# An antibody interface with an ANTAR domain-containing protein

The target was an ANTAR domain-containing protein: MERILIVSASEKSAKNLECLISKVASPSSCTLLTSAANARRALFDEYYDYLVVNSPLLDDSAMELCLMAASNTEIGVLLFVKEEFFDQTISECSESGIAVISKPIIMPVLSQSFSLLKSVRGKITKLKRENAKLQTKLDEVKLISQAKCLLIEKKGCSESEAHHLIERRAMNARISAKEAAGQIIRIYSD

The starting antibody Fv, numbered sequentially along each chain, was: VH: QVQLQESGGDLVKPGGSLRLSCAASGFTFSDNWMNWVRQAPGKGLEWLSSINHDGSTINYADSVKGRFTISRDNAKNSLYLQMNSLRAEDTAVYYCARDPPLYTFDDGLDYWGQGTLVTVSS VL: QSALTQPPSASGSPGQSVTISCTGTSSDVGRLNLVSWYQQHPGKAPKLMIYEVRFRASGVPDRFSGSKSGNTASLTVSGLQAEDEADYFCSSLDKSDKTVFGGGTKLTVL

Predicted complex (target, then binder):
């Protein structure tokens, strides 16, 4: 169940692309836009699983739009180009994570491209989740270290003694070490 | 070989009705938008209507909106134009023309029929 | 009514080049790179020559070329031959994505 943003130079070509995409994917919604400016606003305002751009757009803005969207680690980006521009486009999209597909569209290639993007998005989502967990743990360590420093400074205890005070407070109040450290910071700060 | 053949052109009186047909062969008809374009004697081309591959999207020129109805039957590889409330200015050769297949993303009317003459006169 | 302006006629001698203009507005020719050119011989159906401003349709000789600057598209026929004598029509999409044609240019090969 995917939300797809489709961008093409005309409403007709955007609708044609919607038709082809619907044959290889089962989107819950397709939003059709005809300018990079409207696409940028839509990406800012709404969540999408995929961005699909049929180049060229007016002012040759398709590449810039795709590169901007690809900096968002969760969105899958497909860029369609005329065959004669494929090699150049692949070179310009190196390491960006944009799937470049040449026109005329070959339906098995389109299907395989979506399958690969879905797999890549799944991996990125997992890595993003793991990173968020690590950041939460880092914030906990920082908070506990801050509480230890305040206890050492204000009560004249050793680091080991400060560590035990935080753990005992967490245990006695049936709260996390992070919460206990936060209480200590509030108590001993200005 | 891509072929388009119009039929149904005739002499009709003002206010009358006429139905044009276009038989398609040599390509997968359901992969293409189809169009009707007319040309009055000695005049230029006027686009009238388009219909997408499955009939879900239809466009009309303002000059014919409300009077003409485009339709298609993909099982019969056929395109139709129902013309009602005909006027003298509707006298023209009527062409069917296709867009390239959806998967090419090319534009332009790449194949045309030979046309069928419609004459609206008392 | 025609939204696109073409000269009613153009001429050139065999082997020369002729350019036919197609002038629209920022809402059609100037809006998108979706300009097509059609050739029509007397009594025949139109034939697509150029699409998307500059790409030749299948089977069209490379002496036919297209370009666009601002609101004006151009068809250039180089190395004129007798069979190039025909009517030429440009087309574009208007602001509502409906097809519009130019009034046509009769090209005469002298």
């Amino acid at each position: 169940m995917e939300r797809i943003l489709i961008v093409s130079a005309s409403e007709k070509s955007a609708k044609n692309l919607e038709c082809l995409i619907s044959k290889v994917a089962s989107p819950s919604s397709c939003t059709l836009l005809t300018s990079a400016a409207n696409a940028r606003r839509a990406l800012f305002d709404e969540y999408y699983d995929y961005l699909v751009v049929n180049s060229p757009l007016l002012d040759d803005s398709a590449m810039e739009l795709c590169l901007m969207a690809a900096s968002n680690t969760e969105i899958g980006v497909l860029l369609f180009v005329k065959e004669e521009f494929f090699d150049q486009t692949i070179s310009e999209c190196s390491e960006s994570g944009i799937a470049v597909i040449s026109k005329p569209i070959i339906m098995p290639v389109l299907s395989q491209s979506f399958s690969l993007l879905k797999s890549v998005r799944g991996k990125i989502t997992k890595l993003k989740r793991e990173n968020a967990k690590l950041q939460t743990k880092l914030d906990e360590v920082k908070l506990i270290s801050q509480a230890k420093c305040l206890l050492i400074e204000k009560k004249g205890c050793s680091e080991s003694e400060a560590h035990h005070l935080i753990e005992r407070r967490a245990m006695n109040a049936r709260i996390s070490a992070k919460e206990a450290a936060g209480q200590i910071i509030r108590i001993y700060s200005d | 070989q891509v072929q388009l053949q119009e039929s149904g052109g005739d002499l009709v009186k003002p206010g009358g009705s006429l139905r044009l047909s276009c038989a398609a062969s040599g390509f997968t008809f359901s992969d293409n938008w189809m169009n009707w374009v007319r040309q009055a004697p000695g005049k230029g081309l006027e686009w009238l209507s388009s219909i997408n591959h499955d009939g879900s999207t239809i466009n009309y020129a303002d000059s014919v909106k409300g009077r003409f109805t485009i339709s298609r039957d993909n099982a019969k590889n056929s395109l139709y134009l129902q013309m009602n409330s005909l006027r003298a200015e509707d006298t023209a050769v009527y062409y069917c023309a296709r867009d390239p297949p959806l998967y090419t993303f090319d534009d332009g009317l790449d194949y045309w029929g030979q046309g069928t003459l419609v004459t609206v006169s008392s | 009514q025609s939204a696109l302006t073409q000269p009613p006629s153009a001429s050139g001698s065999p082997g020369q080049s002729v350019t036919i203009s197609c002038t629209g507005t920022s809402s059609d020719v100037g809006r998108l790179n979706l300009v097509s050119w059609y050739q029509q011989h007397p009594g025949k159906a139109p034939k697509l020559m150029i699409y998307e401003v500059r790409f030749r349709a299948s089977g069209v000789p490379d002496r036919f070329s297209g370009s666009k600057s601002g609101n004006t598209a151009s068809l250039t026929v180089s190395g004129l031959q007798a069979e190039d004598e025909a009517d030429y029509f440009c087309s574009s999409l208007d602001k509502s994505d409906k097809t519009v044609f130019g009034g046509g240019t009769k090209l005469t090969v002298l």

Every structure and effect on binding described here came from computation, not from experiment.

## Heavy-chain contacts around target Lys12, Asn16 and Pro104

The starting antibody served as the reference until a design outranked it. The first design combined heavy-chain Trp33→Tyr with light-chain Asp97→Ser. The tryptophan had rested against target Lys12 and hydrogen-bonded to target Asn16, while the aspartate had hydrogen-bonded to the backbone of target Glu11, despite their like charges. This design ranked far lower, and the antibody could not be placed reliably. Tyrosine may have been too small to replace the indole ring, but either edit could have been responsible.

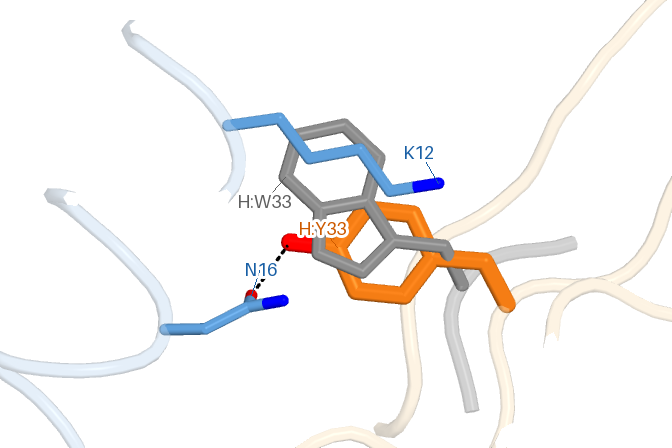
Heavy-chain Trp33→Tyr is shown with the old side chain in gray, the new one in orange, and target Lys12 and Asn16 in blue. The close-ups each come from a single predicted structure, whose polar contacts are dashed; the text counts only contacts that most of the models share.

The next design paired heavy-chain Trp33→Tyr, again beside target Lys12 and Asn16, with heavy-chain Thr104→Glu, at a CDR-H3 residue that had touched target Pro104. It too fell far below the reference, with no dependable structure. The shared edit cast suspicion on the tyrosine, although that edit was never tested alone.

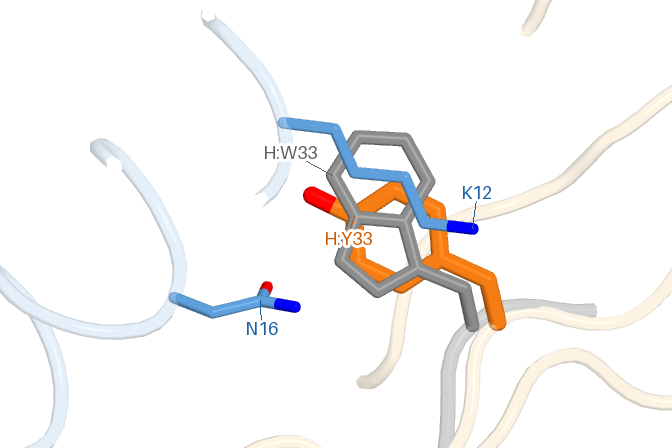
Heavy-chain Trp33→Tyr appears beside target Lys12 and Asn16.

Heavy-chain Phe105→His was tried with light-chain Arg54→Thr. The phenylalanine, in CDR-H3, had nestled among target Asn16, Leu17, Leu20, Asn54, Lys103 and Ile105, whereas the arginine had only grazed target Phe85. The pair ranked lower. Neither new residue held a steady contact, and heavy-chain Asp106 lost its salt bridge to target Lys82. Gains elsewhere, including a salt bridge from heavy-chain Asp31 to target Lys23, did not compensate. Histidine was probably too polar for a pocket lined partly by leucine and isoleucine.

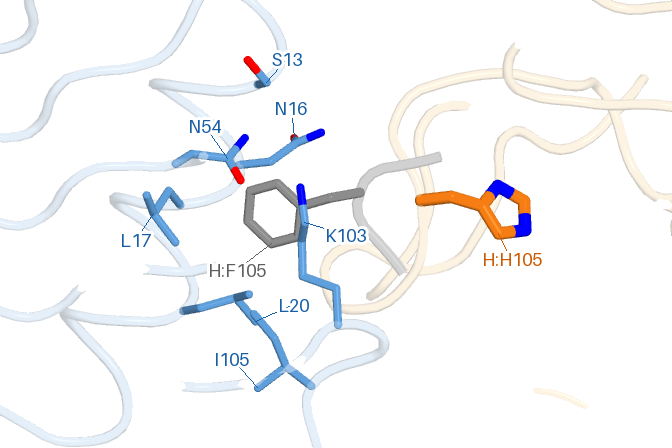
Heavy-chain Phe105→His is drawn with target residues including Leu17, Leu20, Asn54 and Ile105.

A single edit, heavy-chain Asp99→Arg, reversed the charge of a CDR-H3 residue that had formed a salt bridge with target Lys12. The result ranked far lower and yielded no trustworthy model of the complex. A long, positive side chain facing a lysine likely replaced attraction with repulsion and crowding.

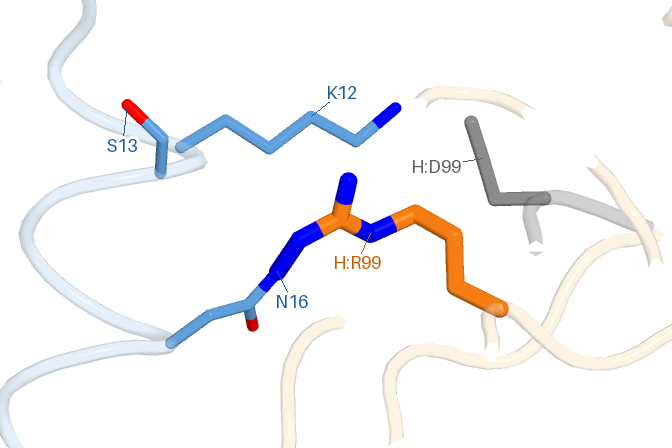
Heavy-chain Asp99→Arg is shown near target Lys12, Ser13 and Asn16.

Heavy-chain Thr104→Ile came together with light-chain Leu93→Ile. The threonine had lain against target Pro104, and the leucine, in CDR-L3, had brushed target Ser10. The ranking dropped steeply, and the antibody's position became uncertain. Both designs that replaced this threonine had now fared poorly, which suggested a preference for a small, neutral, polar residue, though each carried a second edit.

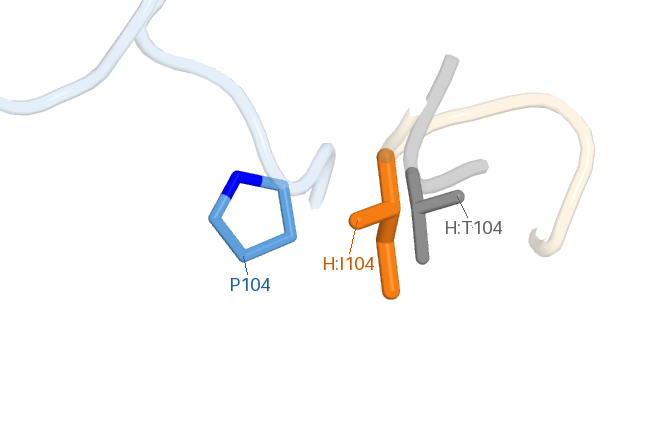
Heavy-chain Thr104→Ile appears next to target Pro104.

Heavy-chain Phe105→Trp, made alone, enlarged the ring that had sat among target Leu17, Leu20, Ile105 and their neighbors. This design ranked far below the reference, and no reliable contacts could be assigned. Being aromatic was evidently not enough: the pocket probably lacked room for tryptophan's fused rings.

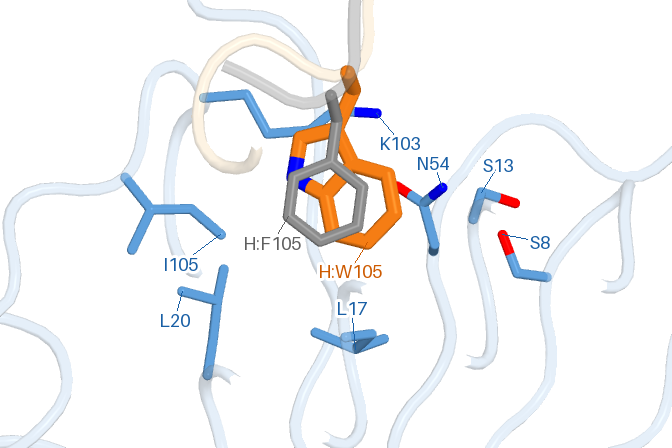
Heavy-chain Phe105→Trp is drawn with target residues including Ser13, Leu17, Leu20 and Ile105.

## Light-chain contacts at target Ser10 and Lys82

Another design joined light-chain Leu32→Met, in CDR-L1, to light-chain Glu52→Lys, in CDR-L2. The leucine had covered target Ala9 and Ser10, and the glutamate had formed a salt bridge with target Lys82. The combination ranked lower. Methionine kept the old contacts and also reached target Thr34 and Leu58, but the new lysine found no steady partner, and target Lys82 lost its bridge to heavy-chain Asp106 as well. The charge reversal likely outweighed any benefit from the added packing.

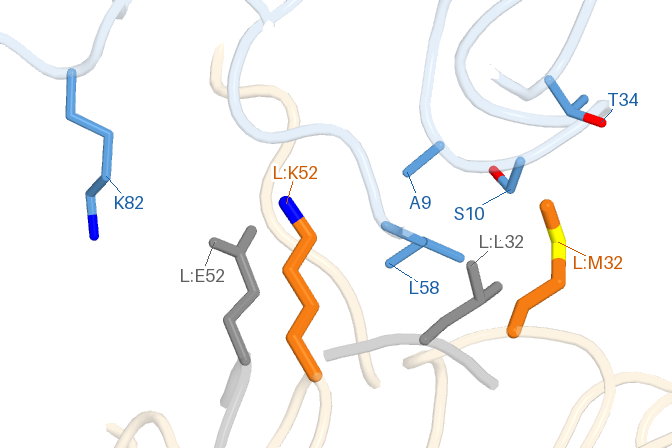
Light-chain Leu32→Met and Glu52→Lys are shown with target Ala9, Ser10, Thr34, Leu58 and Lys82.

## The target helix from Ser10's edge to Leu20

Heavy-chain Phe105→Ala removed the ring from the pocket at target Leu17, Leu20 and Ile105, while light-chain Leu93→Ile again altered a glancing contact with target Ser10. The design ranked far lower, with no convincing placement on the target. Alanine presumably left the pocket empty, although the light-chain edit may have contributed. Smaller, larger and more polar replacements for phenylalanine had all ranked lower, consistent with a snug hydrophobic fit.

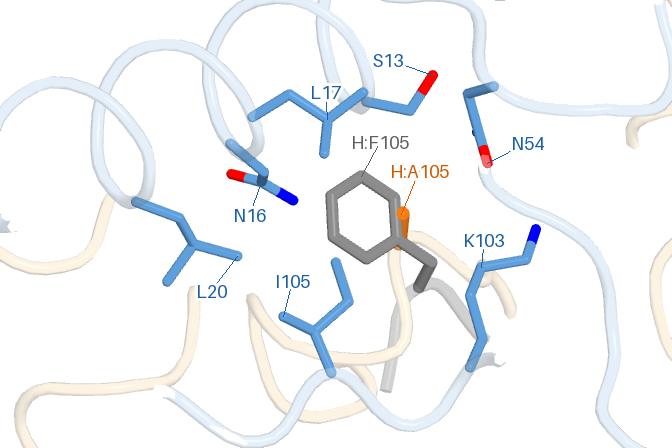
Heavy-chain Phe105→Ala appears with target residues including Asn16, Leu17, Leu20 and Ile105.

Heavy-chain His53→Ile and Asp99→Tyr changed a CDR-H2 contact with target Cys19 and the salt bridge to target Lys12, respectively. Together they ranked far lower and left the geometry of the complex unresolved. Loss of the negative charge offered an explanation that also fitted the earlier arginine edit, but the isoleucine's effect could not be separated.

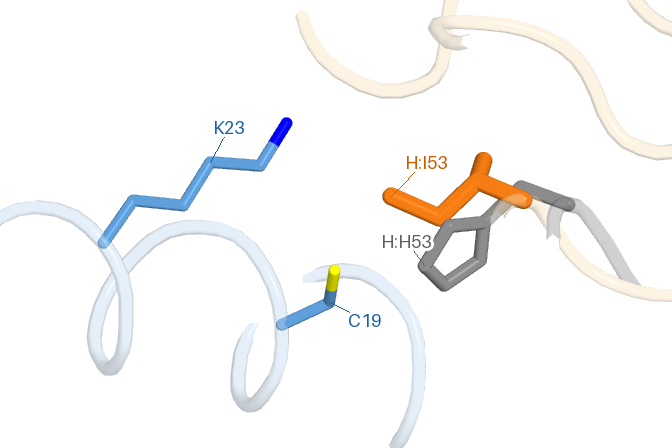
Heavy-chain His53→Ile is shown beside target Cys19 and Lys23.

## The CDR-L3 loop

Light-chain Ser96→Gly removed a side chain that had made no consistent contact with the target. This design ranked higher and became the reference, so the glycine was carried forward. Glycine made no consistent contact either, so the contacts did not explain the gain. Its greater backbone freedom may have let the loop settle more comfortably.

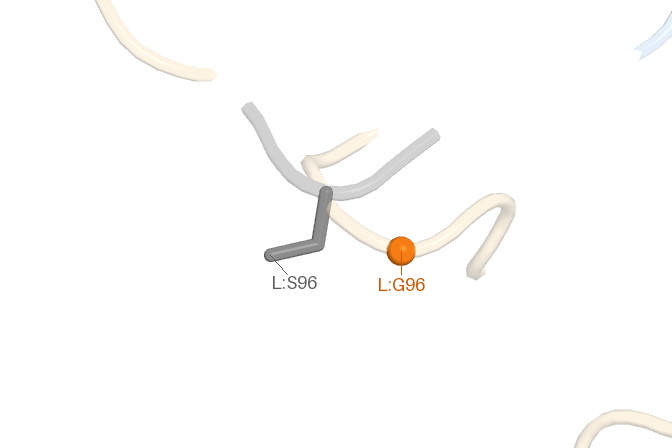
Light-chain Ser96→Gly is shown with no target residue near enough to be drawn.

## CDR-H1 and CDR-H2

Heavy-chain Trp33→Gln was combined with heavy-chain His53→Tyr. The tryptophan had engaged target Lys12 and Asn16, and the histidine had leaned on target Cys19. The pair landed far below the new reference. Tyrosine preserved the cysteine contact, but glutamine only skimmed the lysine and lacked the hydrogen bond to the asparagine. Heavy-chain Asp107 gained a salt bridge to target Lys12 without rescuing the design. Loss of the broad indole surface was the likeliest cause, in keeping with both earlier designs that replaced it.

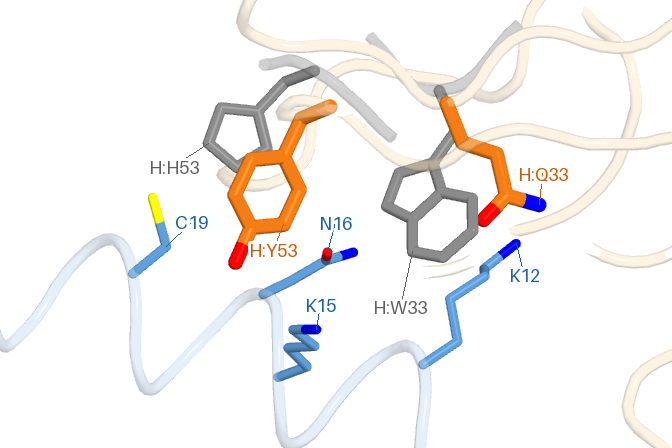
Heavy-chain His53→Tyr and Trp33→Gln are drawn with target Lys12, Lys15, Asn16 and Cys19.

## CDR-H3 and CDR-L2 around target Leu20, Lys82 and Ile105

Heavy-chain Tyr103→Ser shortened a residue that had lain against target Pro104 and Ile105, its backbone hydrogen-bonded to that of the isoleucine. The ranking was essentially unchanged, and the reference kept its tyrosine. Serine maintained the same contacts, including the hydrogen bond, while light-chain Leu34 picked up target Ser10. This position seemed to work mainly through its backbone, with little need for a ring.

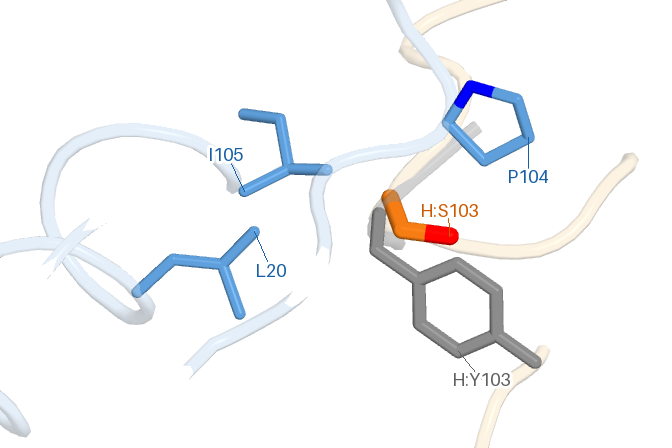
Heavy-chain Tyr103→Ser appears with target Leu20, Pro104 and Ile105.

Heavy-chain Leu102→Trp and Tyr103→Asp altered adjacent residues, the first touching target Asn16 and the second target Pro104 and Ile105. This design ranked far lower. Tryptophan spread across target Asn16, Cys19 and Leu20 and made a backbone hydrogen bond to the asparagine. Aspartate, however, lost the backbone bond to target Ile105 and scarcely reached that residue, and heavy-chain His53 parted from target Cys19. The added bulk, or a charge beside a nonpolar surface, may have shifted the loop.

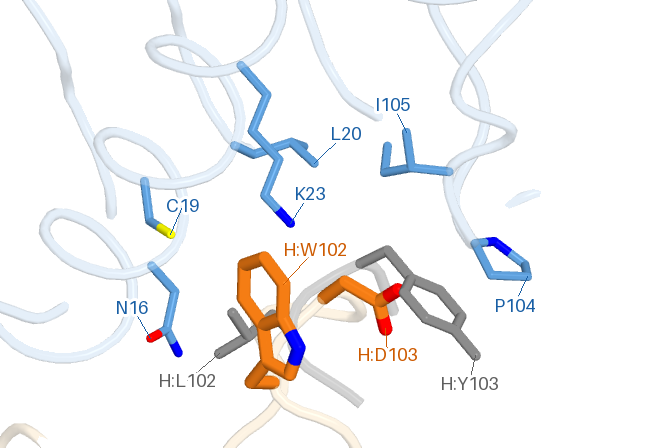
Heavy-chain Leu102→Trp and Tyr103→Asp are shown with target Asn16, Cys19, Leu20, Lys23, Pro104 and Ile105.

Heavy-chain Tyr103→Pro, at the same contact with target Pro104 and Ile105, was paired with heavy-chain Asp106→Tyr, at the salt bridge to target Lys82. The ranking fell sharply. The new proline retained packing and a backbone hydrogen bond with target Ile105 but lost target Pro104, and the new tyrosine only grazed target Lys82, Lys103 and Pro104. Contacts gained elsewhere did not offset these changes. The missing salt bridge was a plausible cause, though proline may also have strained the loop.

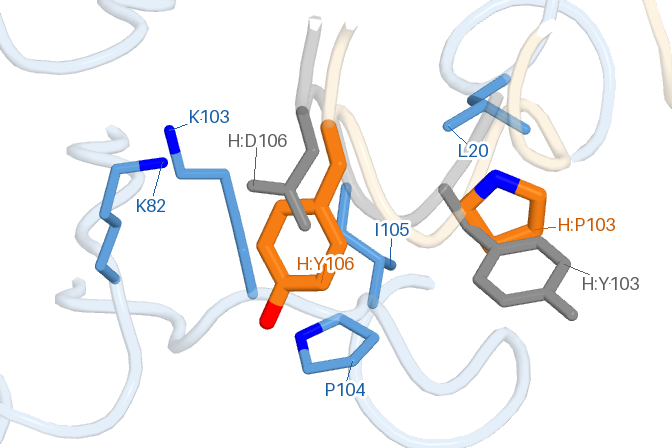
Heavy-chain Tyr103→Pro and Asp106→Tyr are drawn with target Leu20, Lys82, Lys103, Pro104 and Ile105.

Heavy-chain Leu102→Ile was tried with light-chain Phe55→His. In the reference, the leucine had touched target Asn16, and the phenylalanine had rested on target Lys82 and Phe85. The design ranked higher and became the reference, with both edits kept. Isoleucine reached target Leu20 as well as Asn16, histidine made only faint contact with target Lys82 and Glu84, and light-chain Leu32 gained target Leu58. Better hydrophobic packing without added bulk may have helped, but neither edit was isolated.

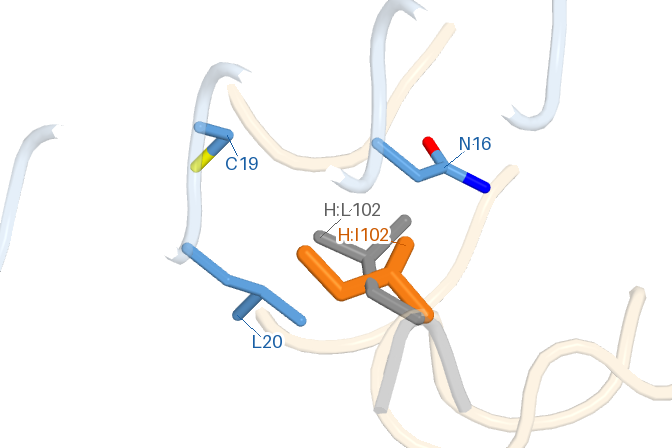
Heavy-chain Leu102→Ile appears beside target Asn16, Cys19 and Leu20.

## The interface as a whole

The best design carried light-chain Ser96→Gly, light-chain Phe55→His and heavy-chain Leu102→Ile. It ranked far higher than the starting antibody, and its interface was predicted with confidence.

Its sequence was: VH: QVQLQESGGDLVKPGGSLRLSCAASGFTFSDNWMNWVRQAPGKGLEWLSSINHDGSTINYADSVKGRFTISRDNAKNSLYLQMNSLRAEDTAVYYCARDPPIYTFDDGLDYWGQGTLVTVSS VL: QSALTQPPSASGSPGQSVTISCTGTSSDVGRLNLVSWYQQHPGKAPKLMIYEVRHRASGVPDRFSGSKSGNTASLTVSGLQAEDEADYFCSSLDKGDKTVFGGGTKLTVL

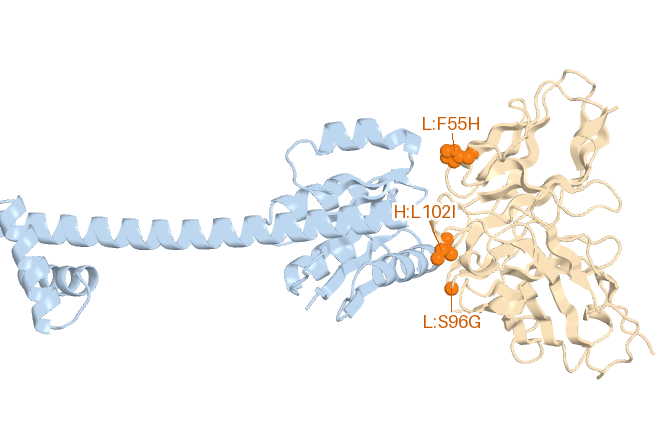
The final complex is shown with the target in pale blue, the antibody in pale orange, and the side chains that differ from the start as orange spheres.

The predictions favored an interface centered on CDR-H3, with heavy-chain Phe105 filling the pocket around target Leu17, Leu20 and Ile105. They also favored acidic partners for the target's lysines: heavy-chain Asp99 for Lys12, joined in the final model by heavy-chain Asp107, and heavy-chain Asp106 with light-chain Glu52 for Lys82. The broad ring of heavy-chain Trp33 and the compact heavy-chain Thr104 appeared worth keeping, although that evidence came only from paired edits.

There was more freedom at heavy-chain position 103, where tyrosine and serine served about equally and both kept the backbone bond to target Ile105. The predictions preferred glycine at light-chain position 96 and, as a pair, isoleucine at heavy-chain position 102 with histidine at light-chain position 55. They disfavored designs that resized the pocket-filling ring or made it polar, removed or reversed the charges facing target Lys12 and Lys82, or gained peripheral contacts at the expense of these central ones.